The target was a FeoA family protein from Vibrionaceae.

Target sequence: MFGFFKKNKEKHSQQDQQKTLFGAALHTEHKIKQIRQEDQEMAYFLNTLGCFEGEPVTIVSVLSDTYVISVKDARYSIDSDLAKTVVLY

Starting nanobody, numbered sequentially along the chain: QVQLQESGGGLVQAGGSLRVSCAASGRDSSRATIAWFRQAPGKEREFLAAMNKGDRKAYGDSVRGRFTISRDYAKNSVDLQLDGLRPEDTAVYYCAAFSSTREGGVLVYNDYWGQGTQVTVSS

Computed backbone of the complex, before any changes:
Amino acid sequence: MFGFFKKNKEKHSQQDQQKTLFGAALHTEHKIKQIRQEDQEMAYFLNTLGCFEGEPVTIVSVLSDTYVISVKDARYSIDSDLAKTVVLY
Amino acid sequence: QVQLQESGGGLVQAGGSLRVSCAASGRDSSRATIAWFRQAPGKEREFLAAMNKGDRKAYGDSVRGRFTISRDYAKNSVDLQLDGLRPEDTAVYYCAAFSSTREGGVLVYNDYWGQGTQVTVSS
């Protein structure tokens, strides 16, 4: 019983255990742990906007596929795929 | 190495639209994150929008819902559609490329900037 469901759940949970901005609580101050480096150029660009480890980030709103976030008192709209690259504590 | 050329600026009446284009070339251009900024006289440079190689997008809040970034594969450009233009949108619009290269096995990040294109919105 547990072998099949546990294996699939563990695989899925391990891939989803990395908390990201995607699906994170709104209006809550989160801390950036890292930016995923699969797209090194975009990760570098996000750093230039102030998205560094330890930096506070808040989700202001989510509408469809768009996340409005606040970092260093500036607001940005990013798509959900980009939100998945921002890993939180 | 990335070379950038902006085009599409001009004079437009308030409420109007313009499309500015950023043609990117050079050996590192296909991997670059392309971003649009603007700067009005006496003001700090303002981030508008960015698009990565996989077409993921970010927008500055001041232009959300009015400006749209897109890639034109036929022209090999990253475009910014400027809708609902207001006199306060008057600025030089800059394209930038955020790229990386390996130099001697070390990852090095580089920023490239175009010369800018003037957008002027009359009341």

All structures and outcomes described here came from computational predictions, and no affinity was measured.

Binding was modelled for A32G+T33D+S99V, which hurt it severely. Binder Thr33 in CDR1 had rested against target Glu41, Met42 and Phe45 and hydrogen-bonded to the Met42 backbone, whereas binder Ala32 and Ser99 only grazed Glu41. The mutant could not be placed reliably on the target. An aspartate between an acid and two hydrophobic side chains was a plausible cause, although the mutations were not separated. The starting nanobody remained the working design.

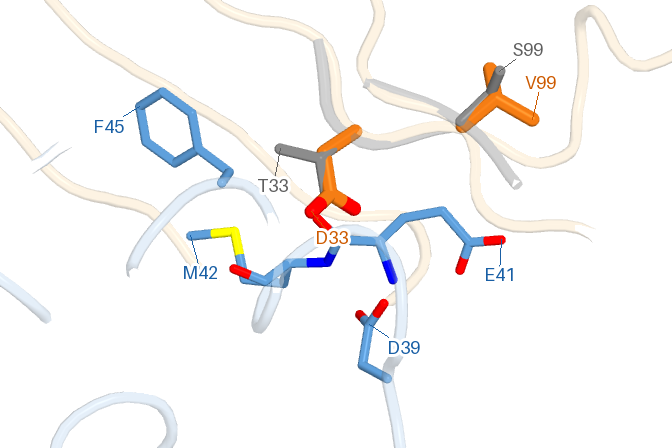
T33D and S99V laid onto the earlier design's pose near target Asp39, Glu41, Met42 and Phe45, with old side chains in gray, new ones in orange and target residues in blue. In every panel, a dashed line is a polar contact in that particular model; the description keeps to bonds found in a majority of the models.

In comparison to the working design, the binder carrying K53S showed a predicted loss of affinity. Binder Lys53 in CDR2 had formed a salt bridge with target Glu41. The short, neutral serine made no stable contact, and a second bridge to Glu41, from binder Arg31, also disappeared. This suggested that the glutamate needed a positively charged partner, and Lys53 was retained.

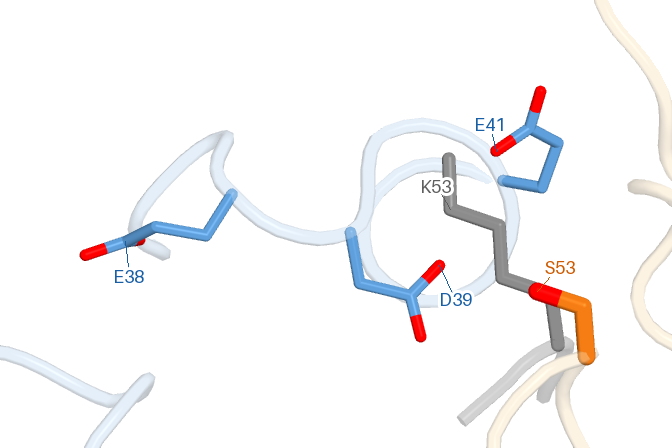
K53S with target Glu38, Asp39 and Glu41.

Against the working design, G54R was predicted to be stronger. Neither glycine nor arginine at this CDR2 position made a persistent contact with the target, but nearby binder Arg56 gained a salt bridge to target Asp81. The benefit may therefore have been indirect, arising from an altered loop shape or from added positive charge near an acidic surface. G54R entered the working design.

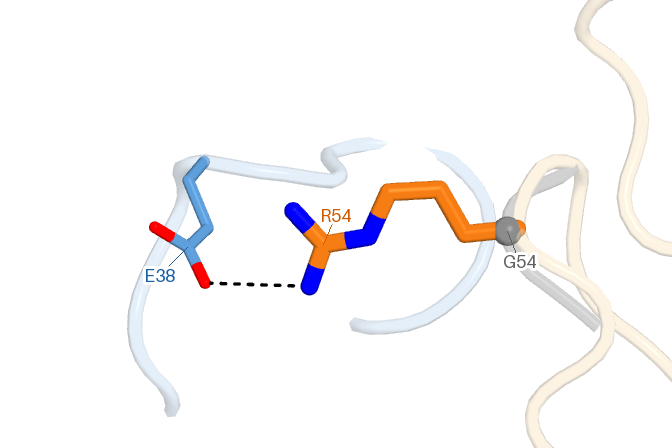
G54R with target Glu38.

Checked in silico, R56G+F98L+S100N looked like a major downgrade. Binder Arg56 had contacted target Asp79 and formed the bridge to Asp81. In CDR3, binder Phe98 had lain against target Tyr44 and Phe45, and binder Ser100 had hydrogen-bonded to target Glu41. No dependable pose emerged once all three were changed, so the loss could not be assigned to any one mutation. None was kept.

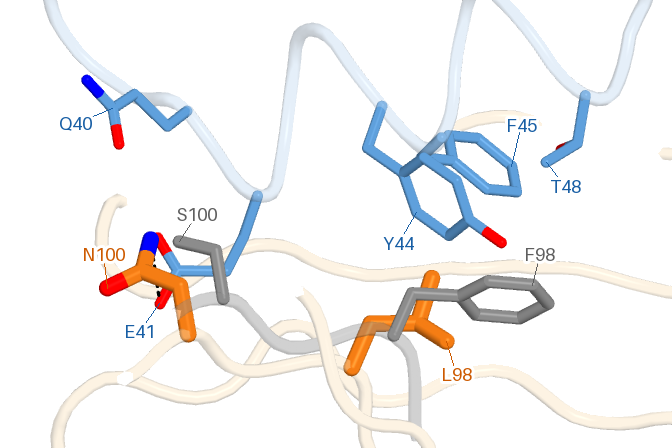
F98L and S100N with target Gln40, Glu41, Tyr44, Phe45 and Thr48.

Once R31T+A58V+F98Y was introduced, the binder was expected to grip the target far more tightly than the working design did. In CDR2, Ala58 had only brushed the target, whereas Val58 packed against target Met42, Tyr76 and Ile78, apparently filling a hydrophobic space between helix and strand. Binder Tyr98 preserved the contacts with target Tyr44 and Phe45 and also reached Thr48, while binder Ser100 gained a hydrogen bond to target Gln40. Binder position 31 made only marginal contact with target Glu41 before and after. Their individual contributions were unresolved, and all three mutations were carried forward.

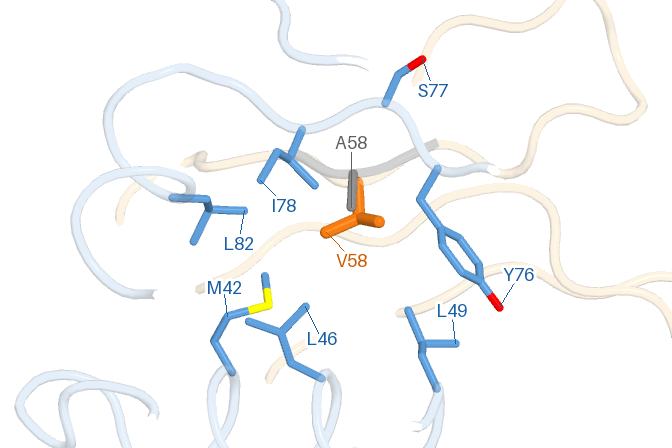
A58V with target Met42, Leu46, Leu49, Tyr76, Ser77, Ile78 and Leu82.

Binding was computed for N110G, which neither helped nor hurt it. Binder Asn110 in CDR3 had no steady partner, and glycine merely grazed target Tyr44. Binder Asp111 lost its hydrogen bond and packing with Tyr44, while binder Tyr109 gained contact with target Gln40. These peripheral contacts seemed either minor or interchangeable, and the working design was unchanged.

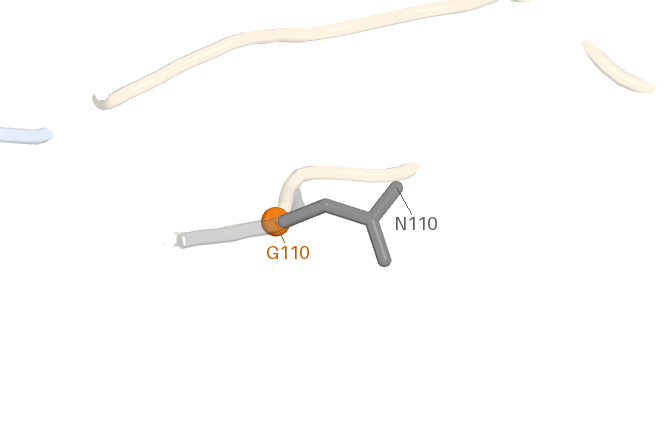
N110G, with no target residue close enough to be drawn.

Relative to the working design, the binder carrying Y98L showed a large loss of predicted affinity. Leucine still contacted target Tyr44 and Phe45 but exchanged Thr48 for Glu41. Binder Thr33 lost its packing on target Phe45, and hydrogen bonds from binder Ser100 to target Gln40 and from binder Asp111 to target Tyr44 disappeared. New ones formed from binder Ser100 and Tyr109 to target Glu41 and Gln40, respectively. This mixed rearrangement did not readily explain so large a loss. Tyr98 was retained.

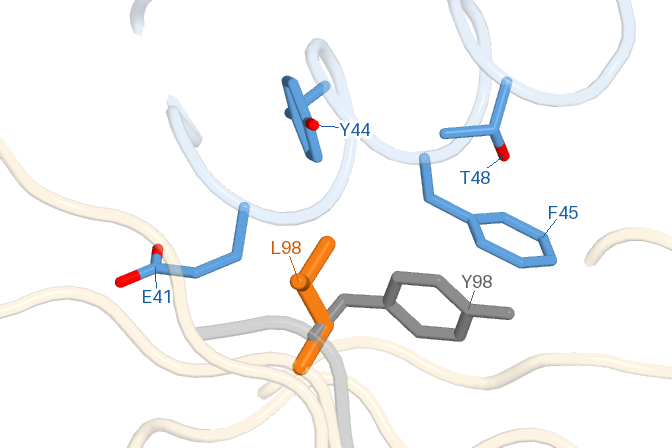
Y98L with target Glu41, Tyr44, Phe45 and Thr48.

Set beside the working design, N52S was stronger in the predictions. Like asparagine, serine at this CDR2 position hydrogen-bonded to target Asp39 and contacted Met42, but it no longer packed against Asp39. Binder Arg54 now did so, and binder Arg56 gained salt bridges to target Glu38 and Asp39. The smaller side chain probably gave the arginines access to this acidic loop while preserving the hydrogen bond. N52S joined the working design.

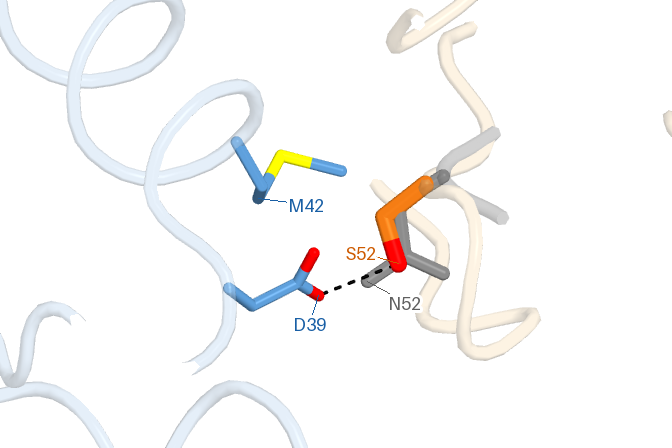
N52S with target Asp39 and Met42.

Examined in silico, V58F+L107V+Y109E appeared to be a severe downgrade. Binder Phe58 kept the valine's contacts with target Tyr76, Ile78 and Leu82 but traded Met42 and Phe45 for Leu46 and Leu49. In CDR3, Val107 lost the contact that leucine had made with target Gln40, while Glu109 still lay against target Tyr44. The hydrogen bond from binder Ser100 to target Glu41 and the packing of binder Arg54 on target Asp39 also disappeared. An oversized ring at position 58 or added negative charge near an acidic target could have been responsible, but neither was isolated. The mutant was discarded.

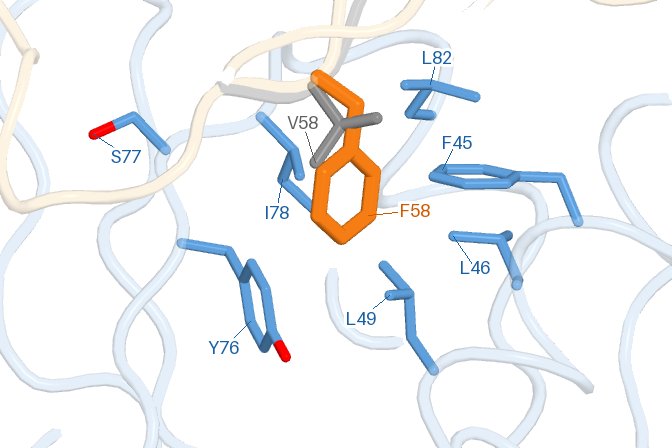
V58F with target Phe45, Leu46, Leu49, Tyr76, Ser77, Ile78 and Leu82.

With Y98I in place, the binder was expected to hold the target about as tightly as the working design did. Isoleucine maintained the packing against target Tyr44 and Phe45 and added Glu41. Binder Phe37 replaced Thr33 as a partner of target Phe45, and binder Asp111 lost its contacts with target Tyr44. An aromatic ring thus seemed unnecessary at position 98 in this background, although the working design kept tyrosine.

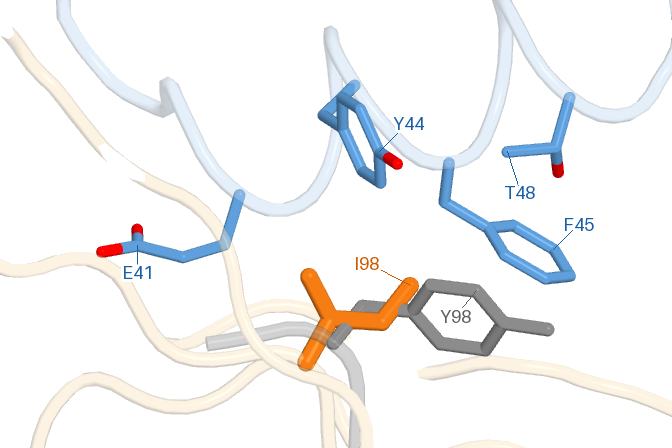
Y98I with target Glu41, Tyr44, Phe45 and Thr48.

Binding was evaluated for R56E, which was predicted to hurt it. Binder Arg56 had formed salt bridges with target Glu38 and Asp39, hydrogen-bonded to the Asp81 backbone and packed against Asp81, Leu82 and Thr85. Glutamate kept some packing but brought a like charge close to Asp39 and Asp81. Binder Ser52 and Arg54 also lost their interactions with target Asp39, and binder Lys57 lost its bridge to target Asp79. Repulsion probably unsettled this whole part of CDR2, and Arg56 was retained.

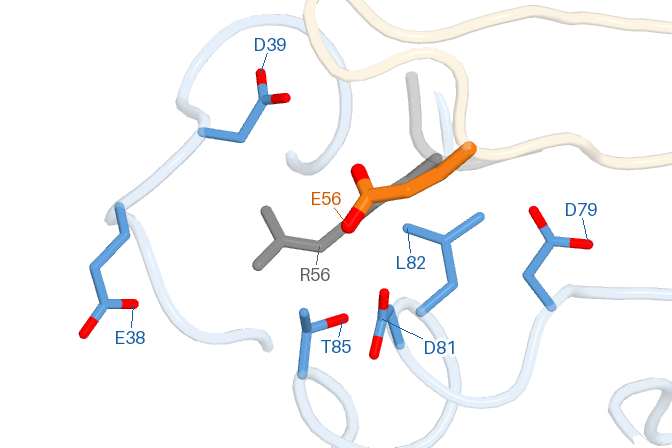
R56E with target Glu38, Asp39, Asp79, Asp81, Leu82 and Thr85.

Compared with the working design, which now contained Ser52, the binder carrying Y98L showed essentially no change in computed affinity. Leucine again contacted target Glu41, Tyr44 and Phe45. Binder Thr33 lost packing on target Met42 and Phe45, while binder Phe37 and Tyr59 gained contacts with target Phe45 and Ser77, respectively. The same mutation had been very costly alongside Asn52. A better anchored CDR2 may have made position 98 more tolerant, but the contacts did not establish this. The mutation was not adopted.

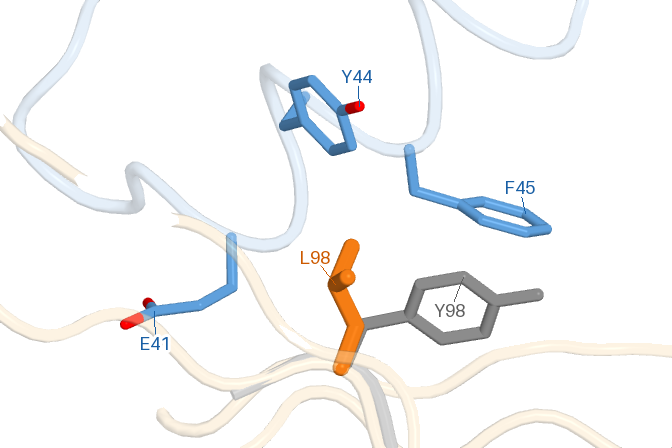
Y98L, with the old binder laid onto the new pose, near target Glu41, Tyr44 and Phe45.

D111E and the working design were predicted to be equivalent. Binder Asp111 in CDR3 had hydrogen-bonded to and packed against target Tyr44, which the longer glutamate scarcely reached. Binder Phe37 gained contact with target Phe45. As with N110G, the hydrogen bond to Tyr44 appeared dispensable. Asp111 stayed in place.

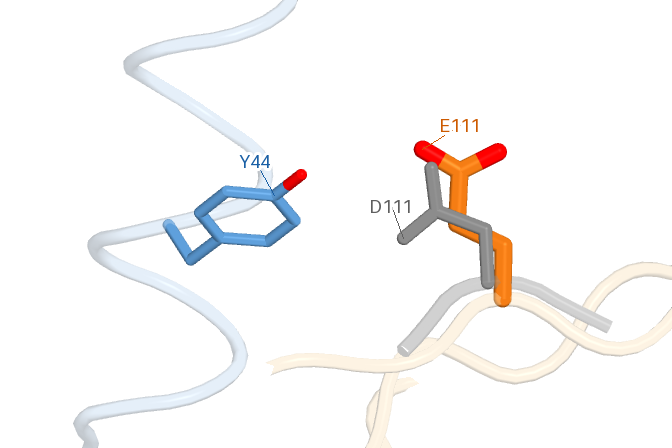
D111E with target Tyr44.

Assessed in silico, Y98G looked like a downgrade. Removing the side chain abolished this position's packing against target Tyr44 and Phe45, leaving only a glancing contact with Glu41. Binder Thr33 lost contact with target Phe45, as did binder Asp111 with target Tyr44. Because similar secondary losses had been tolerated with isoleucine, the likelier cause was the missing hydrophobic bulk, perhaps together with greater loop flexibility. Tyr98 was kept.

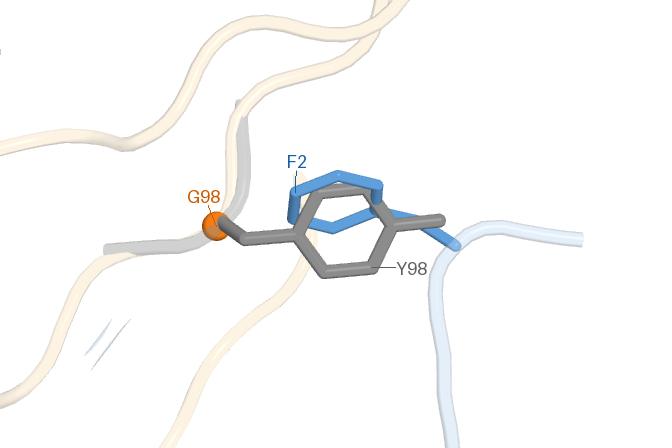
Y98G, with the old binder laid onto the new pose, and target Phe2.

Once Y109F was made, the modelled grip on the target was about as tight as that of the working design. Phenylalanine at this CDR3 position preserved the contact with target Tyr44 and added Gln40, while binder Asp111 stopped packing against Tyr44. The tyrosine hydroxyl apparently contributed little, and the mutation was not carried forward.

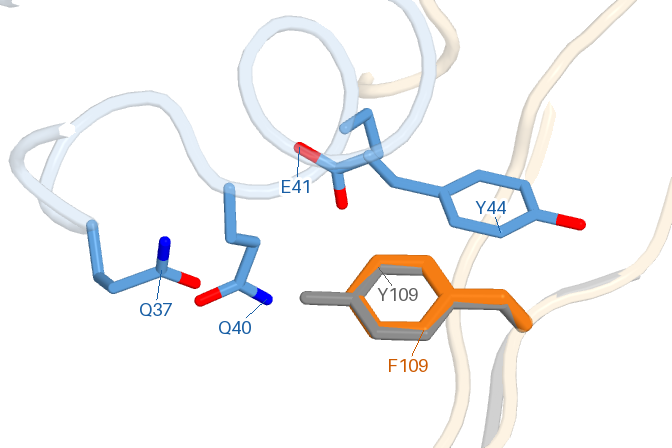
Y109F with target Gln37, Gln40, Glu41 and Tyr44.

Binding was modelled for L107D, which made no appreciable difference. Binder Leu107 in CDR3 had rested against target Gln40, whereas aspartate only skimmed it. Tolerance of so different a side chain suggested an exposed position at the rim of the interface. Leu107 was retained.

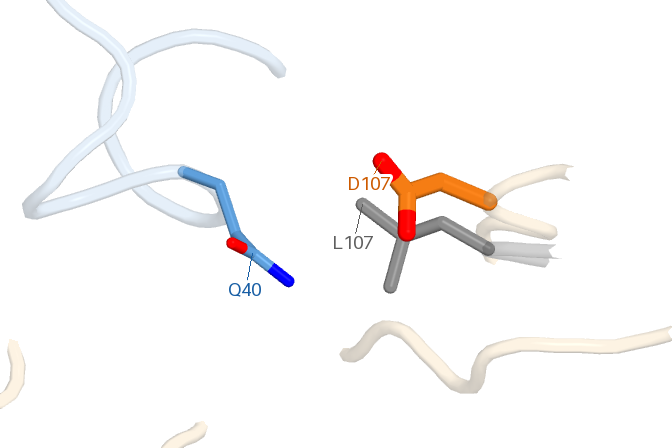
L107D with target Gln40.

The best design overall carried R31T+N52S+G54R+A58V+F98Y. It had a confidently modelled interface and was predicted to bind far more strongly than the starting nanobody.

Final sequence: QVQLQESGGGLVQAGGSLRVSCAASGRDSSTATIAWFRQAPGKEREFLAAMSKRDRKVYGDSVRGRFTISRDYAKNSVDLQLDGLRPEDTAVYYCAAYSSTREGGVLVYNDYWGQGTQVTVSS

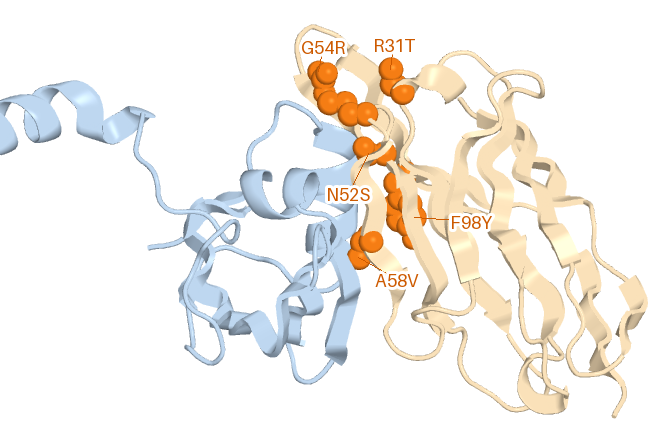
The whole final complex, with the target in pale blue, the binder in pale orange and side chains that differ from the start as orange spheres.

Overall, the predictions favored a binder that covered the hydrophobic face around target Met42, Tyr44 and Phase45's neighboring strand while supplying positive charge to the flanking acids. Target Phe45 was central, enclosed by binder Thr33, Ala35, Phe47, Ala50, Val58 and Tyr98. Position 98 called for a sizeable hydrophobic side chain, with tyrosine the safest choice, isoleucine and leucine tolerated alongside Ser52, and glycine unfavorable. Valine appeared to suit position 58, though it was introduced only with other mutations. Binder Lys57, Tyr59 and Asp61 made backbone hydrogen bonds to target Asp79, Ser77 and Arg75, a strand pairing present in both the starting and final designs.

Facing target Glu38, Asp39, Glu41 and Asp81, the models favored lysine at binder position 53, arginine at 54 and 56, and a small hydrogen-bonding serine at 52. They disfavored removing the charge at 53 or reversing it at 56. Aspartate at 33 and phenylalanine at 58 warranted caution, although each was seen only in a combined mutant. Binder positions 107, 109, 110 and 111 each tolerated the single substitution tried, but none offered a predicted gain.